# Tuning a helical minibinder against ribosome-binding factor A

The starting design is a 71-residue minibinder that lays two helices across ribosome-binding factor A from Spirochaetales. All structures and binding effects described here come from computation, not experiment.

Target sequence: MSEYSGKRLENRILETISTMIVNGMIKNPNLSRFTSITEVDLSSDNANATVYVSCADERGLDKTVRALNSASGFIQTHIAKVLKTRNTPKLLFKADNSFIEGERLNNIIDEAMGRK

Starting design: SDAEMFARWFARLRALFARRVEKKREAGVSPEDTEDFARRQARQVEELMPMARPYLREEARRRGVPPPELQ

Predicted complex (target, then binder):
């Protein structure tokens, strides 16, 4: 098993979880079908990972986050199996609020760069 | 409508991923790690596409434009 850089491990965790969701491996009725993993942030010691989540229907986002946190141990175990990691980080799922602020952010970037 | 909501979300998701790629470059993440992120995000979009396609087609039809899934 090769050692992953922090960024490589973040990317592998992100992909593994997204595939689990699409393949229906997480059995929870509150988990939205249209769920995306948008970012994974590892702590400096790789012991903890914050996983950011978005849903097509934002009304279900909180329920989805809770469902994923309820399954965090199962997800962690699956990651360990797939990635063959010696120490797999603990997972904390959070809502990605970037979509709520997406239009505002685009306008700020456009103004800063002189675009319209 | 459900079609409009999902189409908007899917477009914004792809835009968010593009911005995250640029953010990693600006932060000095290596080209190899940045490309790896971009590739895996693209795979996530591909995995979502079969579920998203009916909604994208319905919204394009309502707006009188070609479906965006072909891009």
């Amino acid at each position: 098993m090769s050692e992953y850089s922090g960024k490589r491990l973040e990317n592998r965790i992100l992909e593994t979880i997204s595939t689990m969701i699409v393949n229906g491996m997480i059995k929870n009725p509150n988990l939205s079908r249209f769920t995306s993993i948008t970012e994974v942030d590892l702590s400096s010691d790789n012991a903890n990972a914050t996983v950011y989540v978005s849903c097509a229907d934002e009304r279900g986002l909180d329920k989805t986050v809770r469902a994923l946190n309820s399954a965090s141990g199962f997800i962690q175990t699956h990651i360990a199996k797939v990635l063959k990691t010696r120490n797999t980080p603990k997972l904390l799922f959070k809502a990605d609020n970037s979509f709520i602020e997406g239009e505002r952010l685009n306008n700020i970037i456009d103004e800063a760069m002189g675009r319209k | 409508s459900d079609a409009e909501m999902f189409a908007r979300w899917f477009a914004r998701l792809r835009a968010l991923f593009a911005r995250r790629v640029e953010k990693k470059r600006e932060a000095g993440v290596s080209p190899e790690d940045t490309e790896d992120f971009a590739r895996r995000q693209a795979r996530q979009v591909e995995e979502l596409m079969p579920m998203a396609r009916p909604y994208l087609r319905e919204e394009a039809r309502r707006r009188g434009v070609p479906p965006p899934e072909l891009q």

On the binder's first helix, Phe6, Trp9, Leu13 and Leu16 cover a target surface that includes Phe34, Ser36, Ala56 and Phe99. Further along, binder Arg20 and Lys24 meet acidic target residues. The second helix runs past the target's Asn11, Leu14 and Glu15, then returns toward its Phe34 loop.

## W9I

Replacing Trp9 in the first helix with isoleucine reduces predicted binding. The tryptophan touches target Phe34, Ser36, Cys55, Ala56 and Phe99, with hydrogen bonds to Ser54 and the Cys55 backbone. Isoleucine keeps none of this: the pose shifts, and it meets target Leu105 instead. The broad indole ring probably anchors the helix, so Trp9 stays.

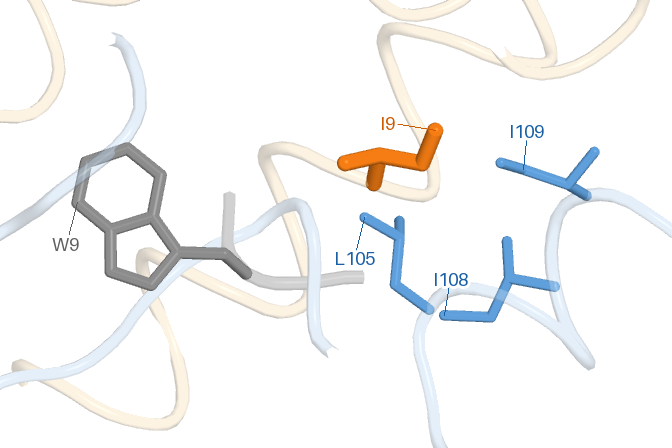
W9I near target Leu105, Ile108 and Ile109, with the old binder laid onto the new pose, the old side chain in gray, the new in orange and target residues in blue. Throughout, dashed lines are the polar contacts of just the one model drawn; the discussion ignores those that don't recur across predictions.

## Q44L

With Q44L in the second helix, the modelled interaction gets weaker. Glutamine hydrogen-bonds to target Ser36 and the Ile37 backbone, while leucine keeps only the contact with Ser18. Leucine is similar in size but has no amide, which likely leaves the strand's polar groups short of a partner. Gln44 is retained.

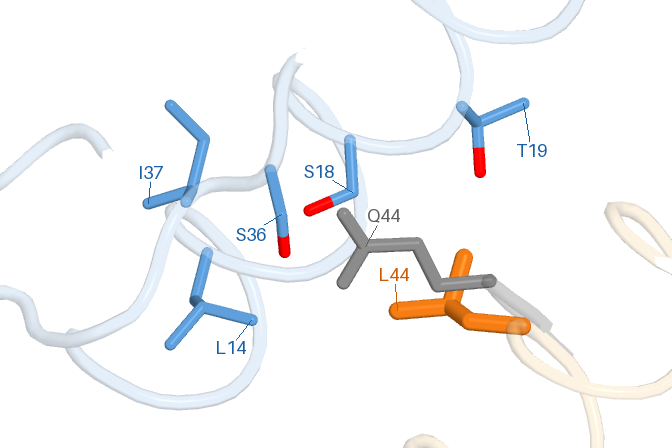
Q44L among target Ser18, Ser36 and Ile37.

## F6A

Trimming the first helix's Phe6 to alanine leaves predicted binding about the same. Alanine still reaches target Phe34 but loses Ala56, suggesting that the ring brings little net benefit. The starting design remains the running best.

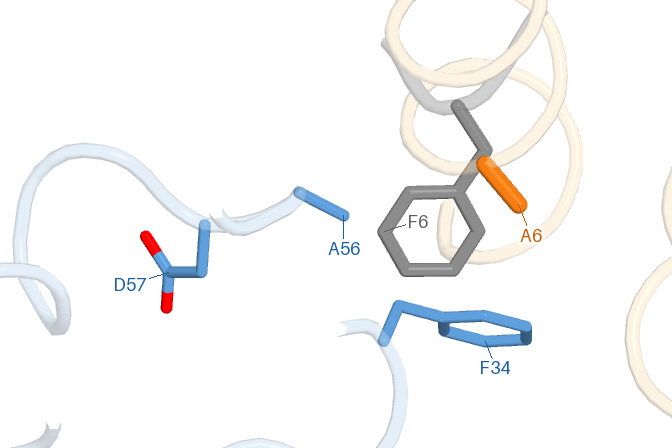
F6A beside target Phe34, Ala56 and Asp57.

## E47S

The E47S mutant, altered in the second helix, shows no real change in predicted binding and is set aside. Serine preserves the contact with target Val22 and gives up a hydrogen bond to Thr19, which appears dispensable.

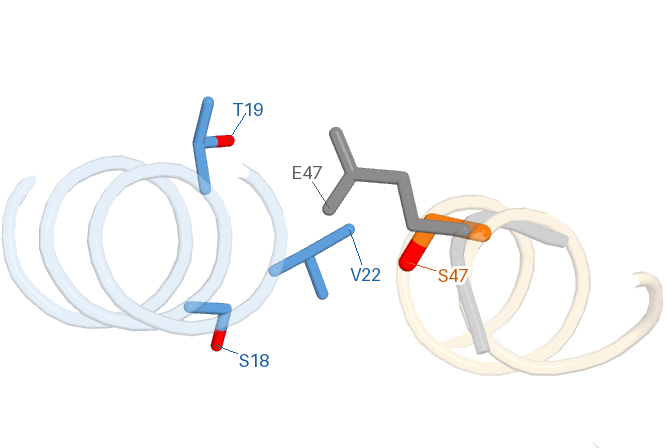
E47S with target Ser18, Thr19 and Val22.

## L16M

The modelled interaction holds steady with L16M in the first helix. Methionine rests against target Thr38 and Phe99 just as leucine does, so either nonpolar side chain seems to serve. Leu16 stays.

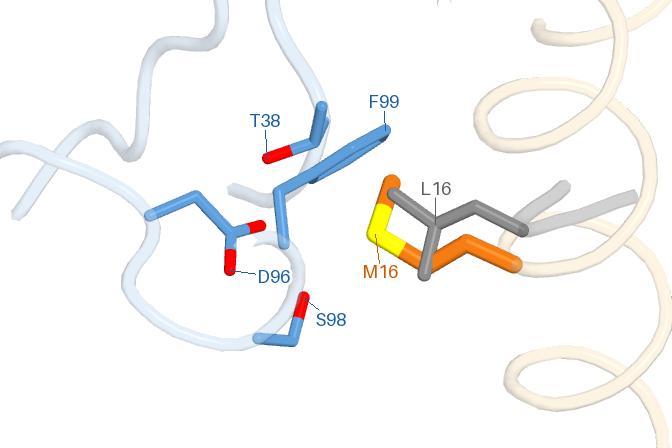
L16M next to target Thr38, Ser98 and Phe99.

## F6L

Changing binder Phe6 to leucine greatly improves predicted binding. Leucine keeps target Phe34 and lets go of Ala56. Elsewhere, binder Ala52 gains a contact with the same Phe34, and binder Glu47 loses its hydrogen bond to target Thr19.

Alanine at position 6 also touches Phe34, so that contact alone cannot explain the gain. Leucine may fill the space better than a methyl group while fitting more easily than a rigid ring. This mutant becomes the running best.

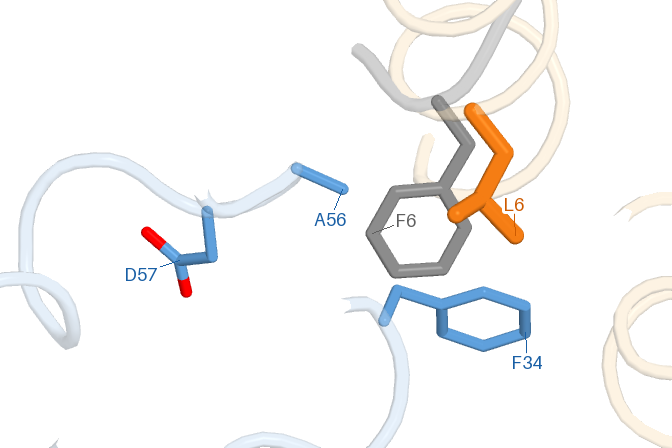
F6L beside target Phe34, Ala56 and Asp57.

## R40I

Adding R40I in the second helix makes the modelled interaction stronger. Isoleucine still lies against target Asn11 and Glu15, although arginine's salt bridge to Glu15 is gone. Nearby, binder Asp36 gains a salt bridge to target Arg12, and binder Phe37 trades target Asn11 for Leu14.

A compact, neutral side chain may let its neighbours settle better against this target helix. The running best now carries F6L and R40I.

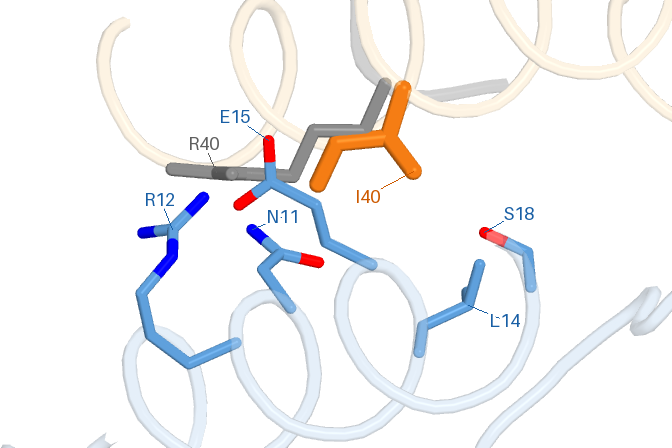
R40I facing target Asn11, Arg12, Leu14 and Glu15.

## Y55F

Predicted binding is essentially unchanged by Y55F, late in the second helix. In the running best, tyrosine hydrogen-bonds to target Arg33 and leans on Phe34, whereas phenylalanine only grazes Arg33. Those contacts apparently add little, and the mutation is not kept.

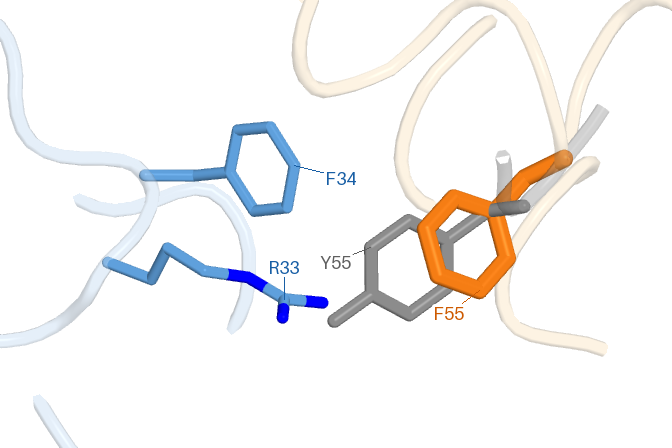
Y55F near target Arg33 and Phe34.

## L6W

When binder Leu6 becomes tryptophan, the modelled interaction gets weaker. The larger ring reaches target Ala56 as well as Phe34, but binder Trp9, Arg20 and Gln44 each lose a contact along the target strand from Thr35 to Thr38. The extra bulk may disturb how the binder sits there. Leucine stays.

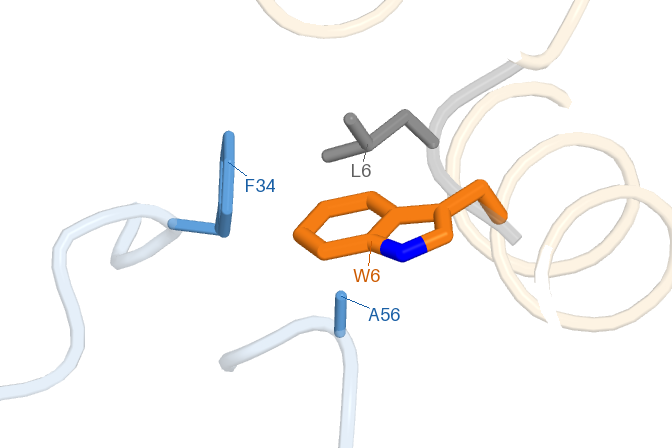
L6W against target Phe34 and Ala56.

## E47L

E47L makes no appreciable difference to predicted binding. Leucine touches target Val22, as glutamate and serine do, while polar contacts elsewhere are both gained and lost. The position seems tolerant of quite different chemistry, and the running best keeps Glu47.

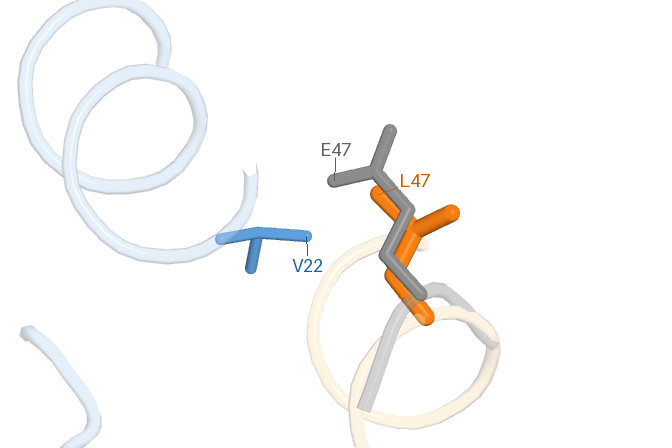
E47L next to target Val22.

## R20M

Swapping the first helix's Arg20 for methionine leaves the modelled interaction about as strong as before. Arginine forms a salt bridge with target Asp96 and hydrogen bonds to Ser98 and the Thr38 backbone. Methionine simply rests on target Thr38 and Glu39.

Charged groups pay a price for shedding water, which may be why plain packing can match this polar network. The mutation is not carried forward.

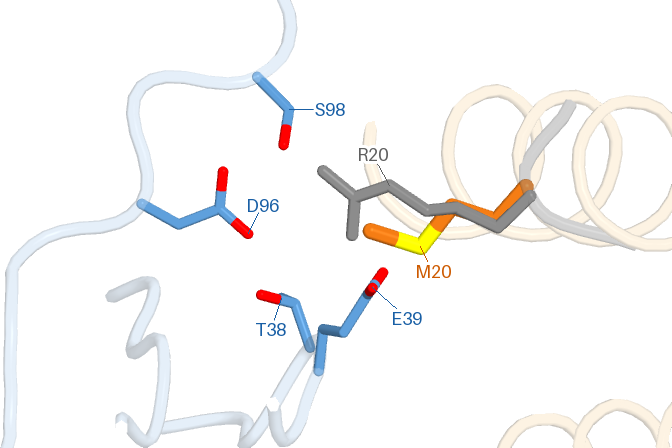
R20M among target Thr38, Glu39, Asp96 and Ser98.

## P54D

Predicted binding improves with P54D in the second helix. Neither residue makes a lasting contact with the target, and binder Met51 actually loses its contacts with target Arg33 and Phe34, so the contacts do not explain the gain.

Proline lacks the backbone NH used in helical hydrogen bonding, and replacing it may help the helix take a suitable shape. P54D joins F6L and R40I in the running best.

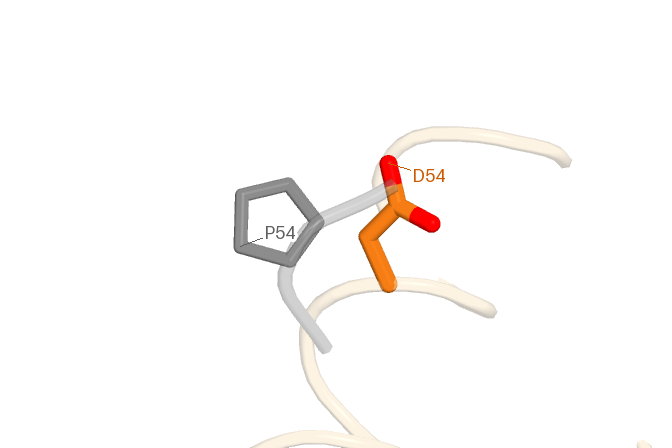
P54D on the binder, with no target residue close enough to draw.

## K24L

The K24L mutant, changed in the first helix, is level with the running best in predicted binding. Lysine pairs with target Glu39 but also sits near the positive Lys7. Leucine removes both the attraction and the repulsion, and touches Lys7 instead. These effects plausibly cancel, and Lys24 stays.

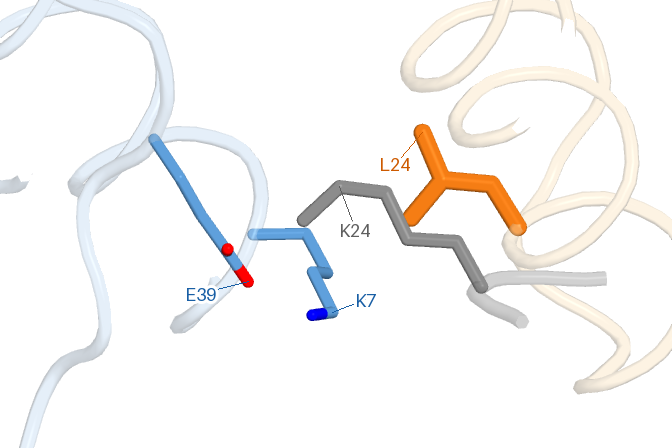
K24L with target Lys7 and Glu39.

## S30A

S30A, in the loop between the two helices, has little effect on the modelled interaction. Neither serine nor alanine holds a steady contact with the target, which fits that result. Serine is retained.

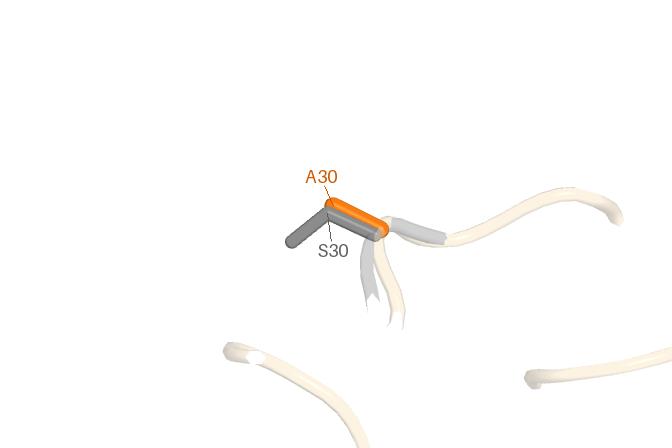
S30A on the binder, with no target residue within drawing range.

## F17L

Putting leucine in place of the first helix's Phe17 leaves predicted binding roughly where it is. The ring lies against target Thr38, which leucine only brushes, and binder Arg20 loses its hydrogen bond to that residue's backbone. Neither contact appears essential, but the running best keeps Phe17.

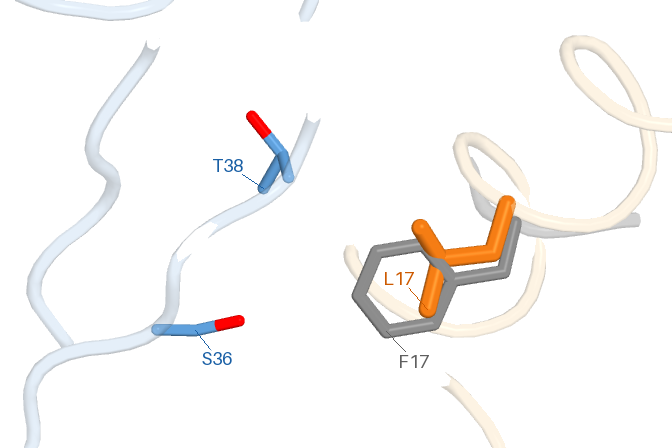
F17L near target Ser36 and Thr38.

## L6N

Predicted binding is reduced when binder Leu6 becomes asparagine. Both side chains touch target Phe34 and are similar in size, so polarity is the likely cause: an amide is a poorer match for an aromatic face than leucine's hydrocarbon. The mutation is dropped.

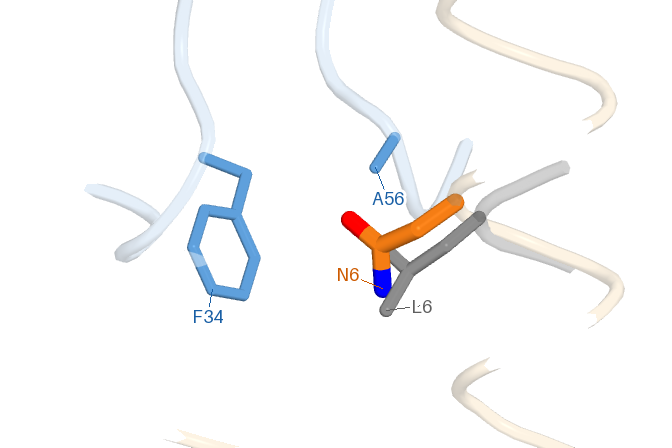
L6N beside target Phe34 and Ala56.

## The design with F6L, R40I and P54D

The best design overall carries these three mutations. Its predicted binding is greatly improved over the start, and its interface is modelled with confidence.

Final design: SDAEMLARWFARLRALFARRVEKKREAGVSPEDTEDFARIQARQVEELMPMARDYLREEARRRGVPPPELQ

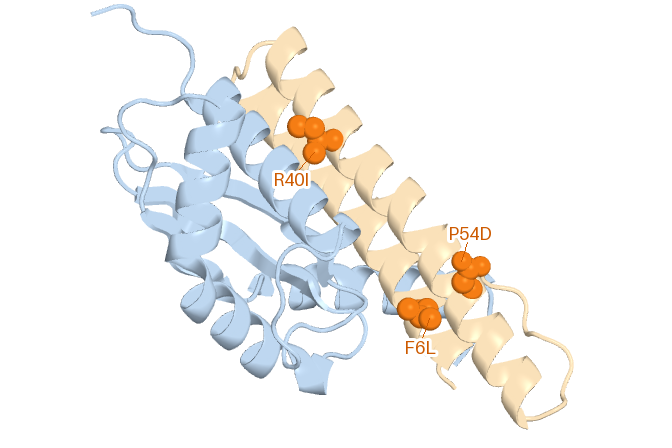
The whole final complex, with the target in pale blue, the binder in pale orange and the side chains changed by F6L, R40I and P54D as orange spheres.

## What this target wants from a binder

The predictions favor tryptophan at binder position 9, spanning the target surface around Phe34, Ala56 and Phe99, and glutamine at position 44, hydrogen-bonding to the target strand at Ser36 and Ile37. Against target Phe34, they favor a medium-sized nonpolar side chain at position 6, with leucine the best of those tried.

On the binder's second helix, isoleucine is preferred to arginine at position 40, even at the cost of a salt bridge. Aspartate is preferred to proline at position 54, despite having no steady target contact. Binder positions 16, 17, 20, 24, 30, 47 and 55 tolerate the individual substitutions tried.

The changes to avoid, by these predictions, are swapping Trp9 or Gln44 for an aliphatic side chain, and replacing Leu6 with something bulky, tiny or polar.